# Fitting an antibody to an antitoxin's helical face

The target is an antitoxin, and the binder covers a mostly helical surface on it. Acidic side chains crowd the middle, with a nonpolar stretch to one side and a helix running into a loop on the other.

Target sequence: MLHTNATSFRKNLFSLLENAVKYNECININTKIGNAVVISEDEYNSMVETLKILSNPAMKEKVMKGKDTPLSECMDESEVQW

Starting antibody Fv: VH: EVQLQQSGPELVKPGASVKMSCKASGYTGTFGKTHWVKQKPGQGLEWIGYIIKLIDYTKYNEKFKGKATLTSDKSSSTAYMELSSLTSEDSAVYYCARGYIPIYWGQGTLVTVSA VL: DIVMTQSPATLSVTPGDRVSLSCRASQSVGNNLHWYRQKSHESPRLLIKYATTLQSGIPSRFSGSGSGSDFTLSINSVEPEDVGVYYCQNTKGGPSTFGSGTKLEIK

This is the structural model for those sequences.
Amino acid sequence: MLHTNATSFRKNLFSLLENAVKYNECININTKIGNAVVISEDEYNSMVETLKILSNPAMKEKVMKGKDTPLSECMDESEVQW
Amino acid sequence: EVQLQQSGPELVKPGASVKMSCKASGYTGTFGKTHWVKQKPGQGLEWIGYIIKLIDYTKYNEKFKGKATLTSDKSSSTAYMELSSLTSEDSAVYYCARGYIPIYWGQGTLVTVSA
Amino acid sequence: DIVMTQSPATLSVTPGDRVSLSCRASQSVGNNLHWYRQKSHESPRLLIKYATTLQSGIPSRFSGSGSGSDFTLSINSVEPEDVGVYYCQNTKGGPSTFGSGTKLEIK
């Protein structure tokens, strides 16, 4: 995730948006009233789909059971998402 | 830019299995899919399925269940497809592609099944 | 399966011509229709996503129209590098399906 502020974002608007789209890089913008995040449409759609999968009990169970993946690896990925 | 590098061509005998790789470089996002597509010589494109690496979720074209197995490496940006019980009908170029839909494509892996 | 029917199978044109390629779905796919070009011995390249949206880096001579079950890819002035096979792809229904392709040739 790339961190910037409102002034720098405005100054570099095109190049930062290009990076977000071409490289799927998230941009965190610090402002006086709080932080905002810019992500590509592709990443946003993928994230929403993943949330829908995890919100469906049958699909969630398949994901949690479906592989002989070590639990520690699964937990590590969950913790990094936030 | 996102770039996908696929493993090299395979010449294999009927009945064998083959496992090919698709390695992404550059930012590809966290939630994206790796799609797999078959193209027989001189023919069109056929969707095999996809895997979402983050949650190890797979979705298959029913035609390829039992034929293709999609996996991914959690520690790298590499996805795999294994084809089993090969026949001459499996001779094709196999593409991988990344994104919510297939946006970035690899160069293809040629599989030739020969007696 | 949703069958994607492309026409014509082959289109021979002169550079500078305006051309239109048709893709018809056997049932509605909404806007979940994408267009690719595949040049000889190359992988497919995304041109148009979601029926009408031009992919980044694709020349503006390409455009897409339609929704539901009837879709068109237009090239307003064909250039020699546009030679290849054009595929439409449905991502609405499972399995995802491609059309049989339209081969674009230069006379």
């Amino acid at each position: 995730m790339l961190h910037t502020n409102a002034t720098s974002f405005r100054k570099n608007l095109f190049s930062l948006l290009e990076n977000a789209v071409k490289y799927n890089e998230c941009i965190n913008i610090n402002t006086k009233i709080g932080n905002a995040v810019v992500i590509s449409e592709d990443e946003y759609n993928s994230m929403v789909e993943t949330l829908k999968i995890l919100s469906n009990p049958a699909m969630k169970e398949k994901v949690m059971k479906g592989k002989d993946t070590p639990l520690s690896e699964c937990m590590d990925e969950s913790e990094v998402q936030w | 830019e996102v770039q996908l590098q696929q493993s090299g061509p395979e010449l294999v005998k009927p009945g064998a299995s083959v496992k090919m790789s698709c390695k992404a470089s550059g930012y590809t996002g966290t939630f994206g899919k790796t799609h797999w597509v078959k193209q027989k010589p001189g023919q069109g494109l056929e969707w095999i399925g996809y895997i979402i690496k983050l949650i190890d979720y797979t979705k298959y074209n029913e035609k390829f269940k039992g034929k293709a197995t999609l996996t991914s490496d959690k520690s790298s940006s590499t996805a795999y497809m294994e084809l089993s019980s090969l026949t001459s009908e499996d001779s094709a170029v196999y593409y991988c592609a990344r994104g919510y839909i297939p946006i970035y494509w690899g160069q293809g892996t040629l599989v030739t099944v020969s007696a | 399966d949703i069958v994607m029917t492309q026409s014509p199978a082959t289109l021979s044109v002169t550079p500078g011509d305006r051309v239109s390629l048709s893709c018809r779905a056997s049932q509605s796919v909404g806007n979940n229709l994408h267009w690719y070009r595949q040049k000889s011995h190359e992988s497919p390249r995304l041109l148009i996503k979601y029926a009408t949206t031009l992919q980044s880096g694709i020349p503006s001579r390409f455009s897409g129209s339609g929704s539901g079950s009837d879709f068109t890819l237009s090239i307003n002035s064909v250039e020699p590098e546009d030679v290849g096979v054009y595929y439409c792809q449905n991502t609405k229904g499972g399995p995802s399906t491609f059309g049989s392709g339209t081969k674009l040739e230069i006379k």

Every structure here is computed, and every verdict on binding is a calculation rather than a measurement. H: and L: mark the binder's heavy and light chains, numbered sequentially, and unprefixed residues belong to the target. Each trial mutates the parent, the best design so far.

## Around the binding loops

Problem: Neither light-chain site in L:V29I+L:G93L holds a steady target contact. Is predicted binding better after these mutations?

Solution: No, it is about the same. The pose shifts, but L:I29 stays clear and L:L93 only grazes W82, probably too little to matter.

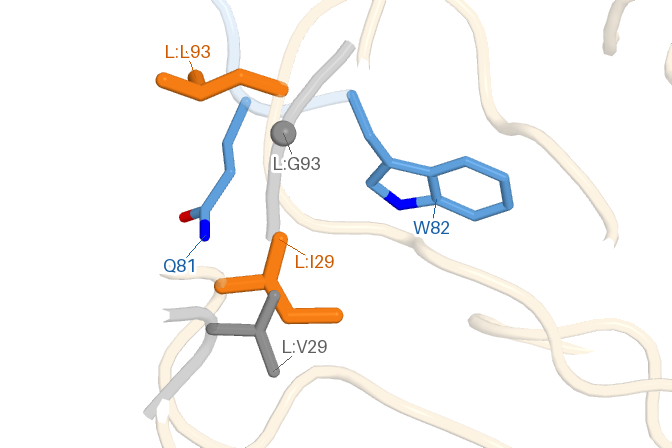
L:G93L and L:V29I with target Q81 and W82, showing old side chains in gray, new ones in orange and the target in blue. In every panel, a dashed line is a polar contact in that particular model; a bond that most other predictions lack is treated as absent in the text.

Problem: H:T28 brushes Y23 and N24, H:F31 lies against E43, S46, M47 and T50, and H:Y100 meets D42, N45 and E49. Does H:T28P+H:F31I+H:Y100W affect binding?

Solution: It seems to: predicted binding is far weaker, and no reliable pose emerges. Proline restricts the backbone, isoleucine lacks the broad ring, and tryptophan needs more room. Any could be responsible.

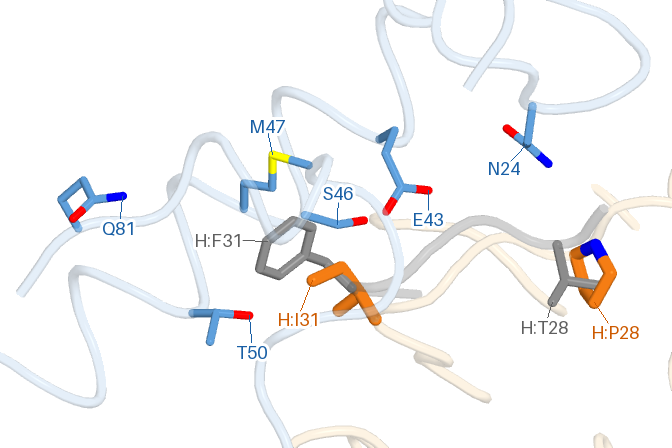
H:F31I and H:T28P with target N24, E43, S46, M47 and T50.

Problem: H:T58 skims K62, and H:G99 skims D42. Is H:T58F+H:G99L worth making for tighter binding?

Solution: No, it is predicted to bind worse. The pose is uncertain, so crowding by the larger side chains is only a guess.

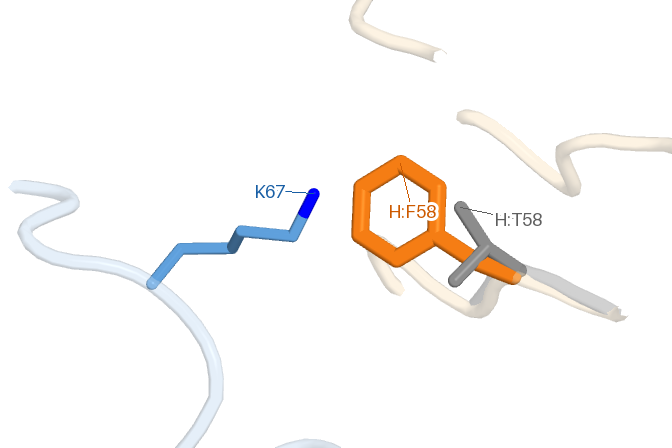
H:T58F with target K67, the variant laid onto the parent's pose.

Problem: H:Y100 rests on N45 and E49 and makes a backbone hydrogen bond to D42. H:L54 has no steady contact, and L:Y50 grazes N45. Does H:L54T+H:Y100L+L:Y50T improve binding?

Solution: Predicted binding is about unchanged. In a shifted pose, H:L100 keeps the backbone bond and lies against E49 and Q81, while neither threonine engages. Tyrosine seems dispensable at H:100 in this combination.

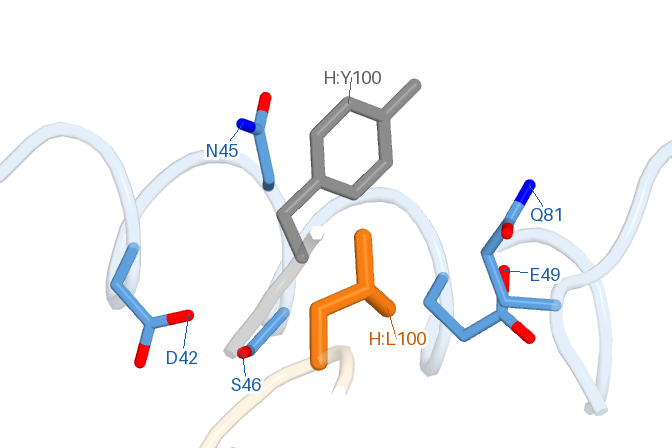
H:Y100L with target D42, N45, E49 and Q81.

## The target's loop and nonpolar stretch

Problem: H:T28 only brushes Y23 and N24, and L:T91 has no steady contact. Does H:T28R+L:T91S change binding?

Solution: It seems to: predicted binding improves, and this becomes the parent. H:R28 lies along Y23, pairs backbones with it and forms a salt bridge with E25. L:S91 stays clear, so arginine's reach and positive charge are the likelier explanation.

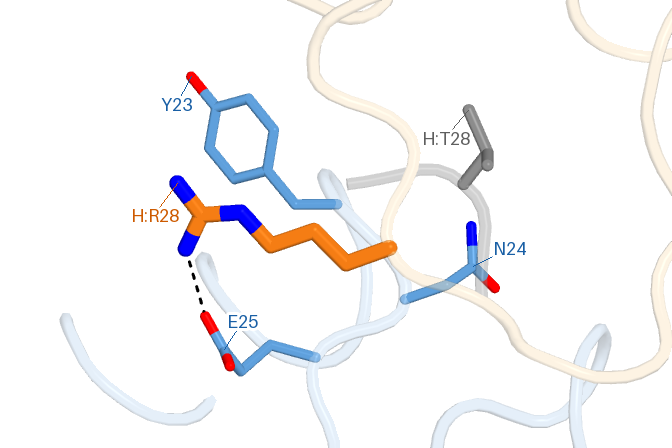
H:T28R with target Y23, N24 and E25, the old binder laid onto the new pose.

Problem: H:Y57 covers I53 and V63, H:G99 skims D42, and H:L54 has no steady contact. Is H:L54F+H:Y57G+H:G99A worth synthesizing?

Solution: No, it is expected to bind worse. The pose shifts, H:G57 hardly reaches V63, and H:I55 and H:I103 lose their packing on V63 and D42, respectively. Removing the ring plausibly uncovers nonpolar surface.

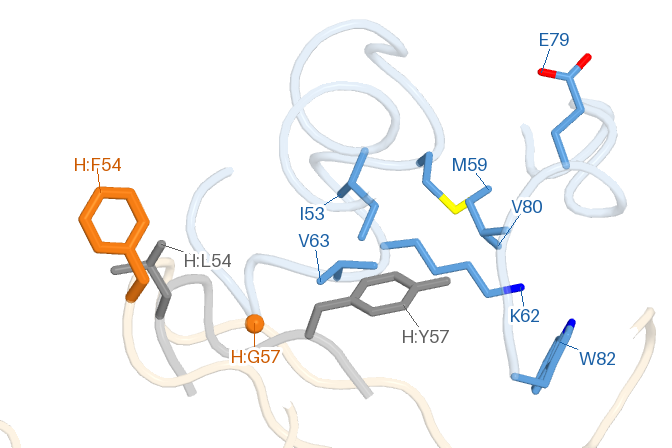
H:L54F and H:Y57G with target I53, M59, K62 and V63.

Problem: H:Y57 sits on I53 and V63, H:G32 grazes E43 and S46, and L:S96 has no steady contact. Is binding better after H:G32H+H:Y57F+L:S96T?

Solution: Yes, it is predicted to be, and all three mutations carry forward. H:F57 adds M59 to its contacts, while H:H32 and L:T96 stay clear. Elsewhere, H:I52 settles against E49 and H:Y27 switches from D42 to E43. A ring without a hydroxyl may suit the greasy patch, though this trial cannot isolate it.

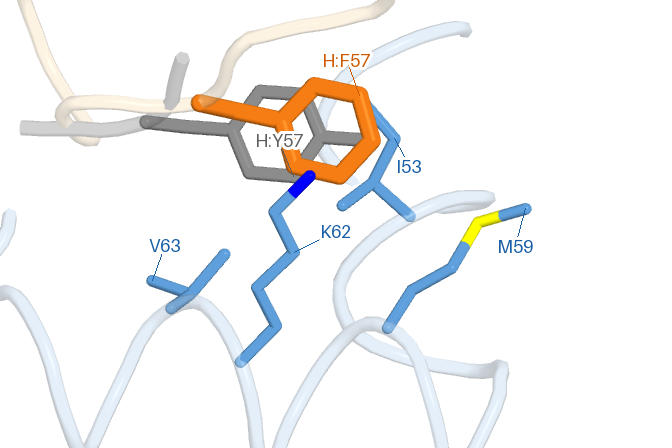
H:Y57F with target I53, M59 and V63.

## Along the acidic surface

Problem: H:R28 holds Y23 and E25, and H:I101 skims D42. Does H:R28Q+H:I101N affect binding?

Solution: It seems to: predicted binding falls sharply. H:Q28 keeps the backbone bond and packing but loses the salt bridge, and H:N101 has no steady contact. The missing charge is a reasonable suspect.

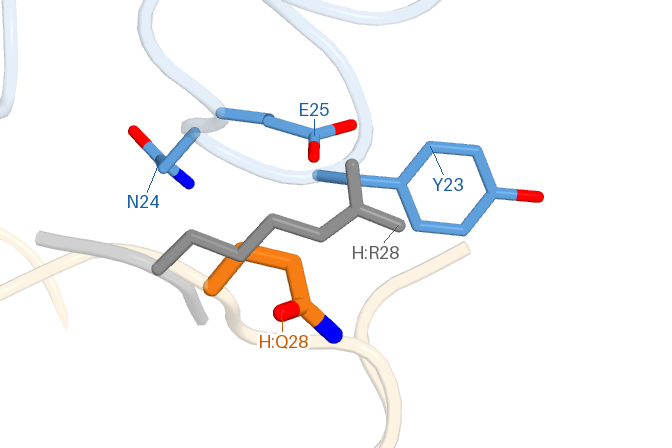
H:R28Q with target Y23, N24 and E25, the old binder laid onto the new pose.

Problem: H:D56 grazes G66, H:F57 covers I53, M59 and V63, and H:Y100 meets D42, N45 and E49. Is H:D56I+H:F57L+H:Y100F worth making?

Solution: No, it is predicted to bind far worse. The pose shifts, H:I56 finds L71 and H:F100 keeps tyrosine's contacts, but H:L57 retains only I53. Leucine may be too small to span the patch.

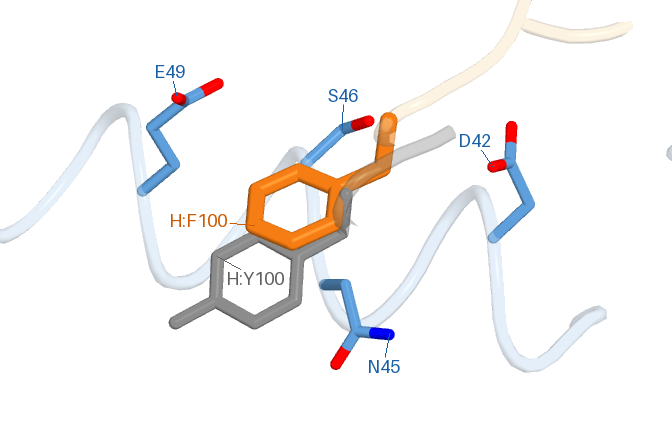
H:Y100F with target D42, N45, S46 and E49.

Problem: H:R28 and H:K33 form salt bridges with E25 and E49, respectively, and H:T30 makes a backbone hydrogen bond to E43. Is binding better after H:R28K+H:T30N+H:K33R?

Solution: No, the prediction is far worse. H:K28 and H:N30 keep those links, but the pose shifts and H:R33 loses the E49 bridge. Preserving charge apparently isn't enough, perhaps because arginine and lysine differ in shape and reach.

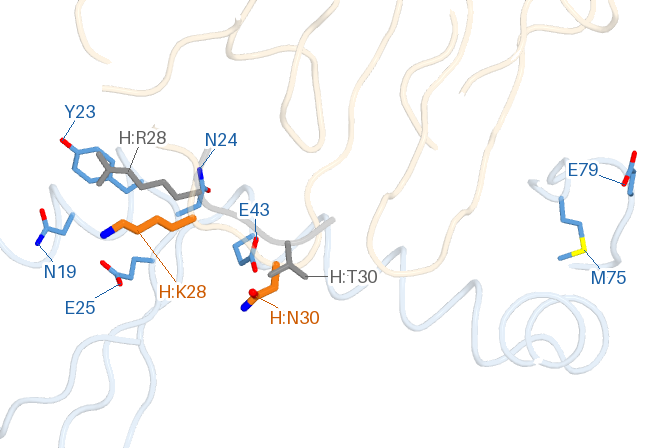
H:R28K and H:T30N with target Y23, N24, E25 and E43.

## CDR-H2 and the surrounding loops

Problem: H:T58 now makes a backbone hydrogen bond to K62, while L:G93 has no steady contact. Does H:T58A+L:G93L alter binding?

Solution: It doesn't appear to in the prediction. H:A58 lets go of K62, and L:L93 meets K52. These contacts may be minor, or may offset each other.

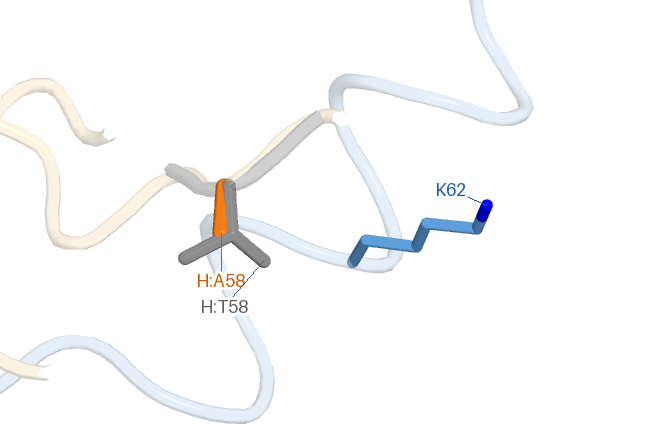
H:T58A with target K62.

Problem: H:T30 bonds to E43, H:I55 nestles against T50, I53 and V63, and L:Y50 hydrogen-bonds to N45. Is H:T30N+H:I55L+L:Y50L worth synthesizing?

Solution: No, it is expected to bind worse. H:N30 and H:L55 keep their partners, but leucine at L:50 cannot supply the bond to N45. That loss, or reduced packing around E49, may contribute.

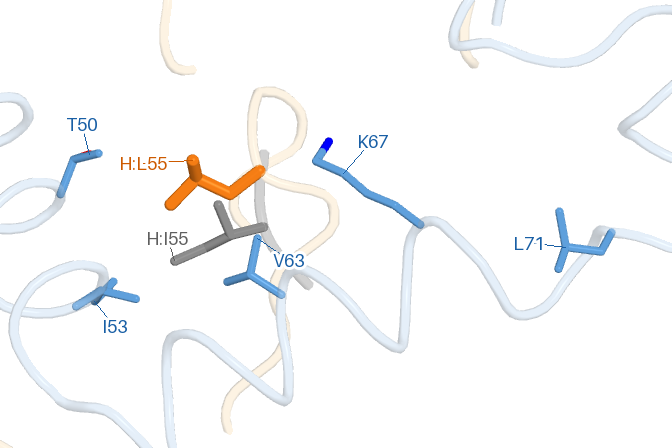
H:I55L with target T50, I53 and V63.

Problem: H:R28 grips Y23 and E25, H:T58 bonds to K62, and H:P102 has no steady contact. Does H:R28Q+H:T58A+H:P102L improve binding?

Solution: No, predicted binding is far worse. The E25 bridge and K62 bond disappear, and H:L102 stays clear. Both glutamine variants suggest that charge matters at H:28, although replacing proline could also unsettle CDR-H3.

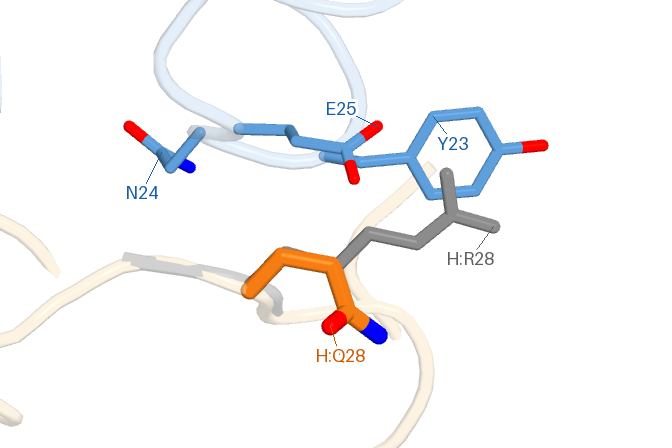
H:R28Q with target Y23, N24 and E25, the old binder laid onto the new pose.

Problem: H:G29 brushes Y23, N24 and E43, H:I55 meets T50, I53 and V63, and H:D56 grazes G66. Does H:G29K+H:I55L+H:D56G affect binding?

Solution: It seems to: predicted binding is much weaker. H:L55 keeps its partners, while H:K29 and H:G56 have no steady contacts. H:Y27 loses its E43 bond and H:E1 its Y23 bond, hinting that glycine helps shape CDR-H1.

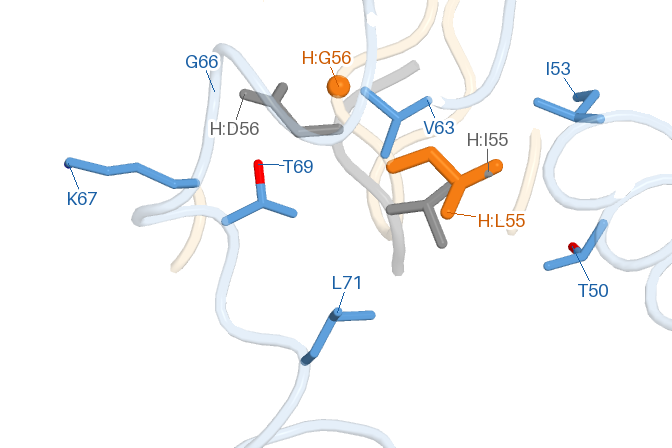
H:I55L and H:D56G with target T50, I53, V63 and G66.

Problem: H:Y50 skims E49, H:T58 bonds to K62, and H:Y104 brushes V21 and K22. Is H:Y50D+H:T58A+H:Y104E worth making?

Solution: Yes, it is predicted to bind better and replaces the parent. None of the new residues holds a steady contact, so any benefit looks indirect. The pose shifts, H:K59 forms a salt bridge with E49, H:I55 reaches L54, and H:F31 gains a backbone bond to E43.

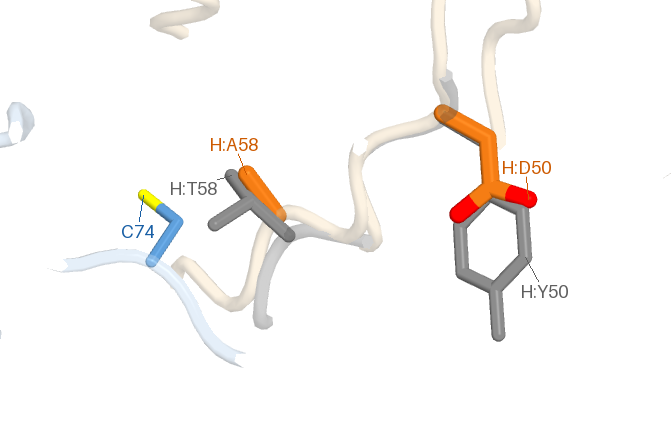
H:T58A and H:Y50D with target C74, the old binder laid onto the new pose.

## What the target wants

The best design carries H:T28R+H:G32H+H:Y50D+H:Y57F+H:T58A+H:Y104E+L:T91S+L:S96T. Its modelled interface is confident, and it is predicted to bind far better than the start.

Its sequence: VH: EVQLQQSGPELVKPGASVKMSCKASGYRGTFHKTHWVKQKPGQGLEWIGDIIKLIDFAKYNEKFKGKATLTSDKSSSTAYMELSSLTSEDSAVYYCARGYIPIEWGQGTLVTVSA VL: DIVMTQSPATLSVTPGDRVSLSCRASQSVGNNLHWYRQKSHESPRLLIKYATTLQSGIPSRFSGSGSGSDFTLSINSVEPEDVGVYYCQNSKGGPTTFGSGTKLEIK

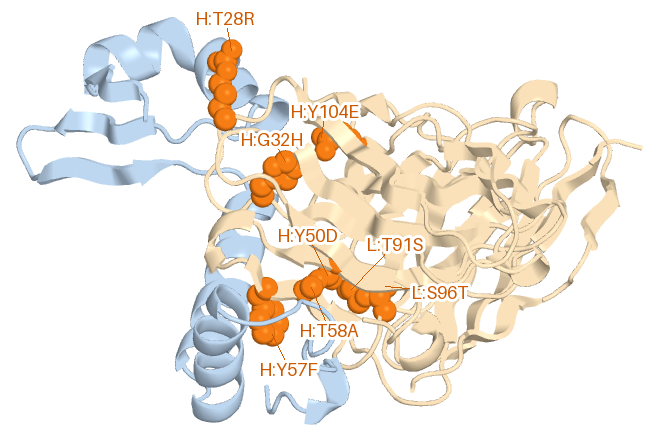
The final complex, with the target pale blue, the binder pale orange and side chains that differ from the start as orange spheres.

The predictions favor well-placed positive charges facing the target's acids: arginine at H:28 for E25, and lysines at H:33 and H:59 for E49. H:R98 and L:K49 also pair with D42 and E41, though neither was varied.

They also favor broad nonpolar coverage, with H:F31 over M47 and T50, H:I55 against T50, I53, L54 and V63, and H:F57 across I53, M59 and V63. Backbone bonds from CDR-H1 secure Y23, N24 and E43. H:Y100 and H:I103 meet D42, while L:Y50 offers a hydrogen bond to N45.

Because mutations came in groups, the cautions are tentative. The predictions argue against small or aliphatic residues at H:57, glutamine at H:28, and enlarging H:G29 or H:G99. Even mild swaps such as H:K33R and H:I55L appear only in designs predicted to bind worse.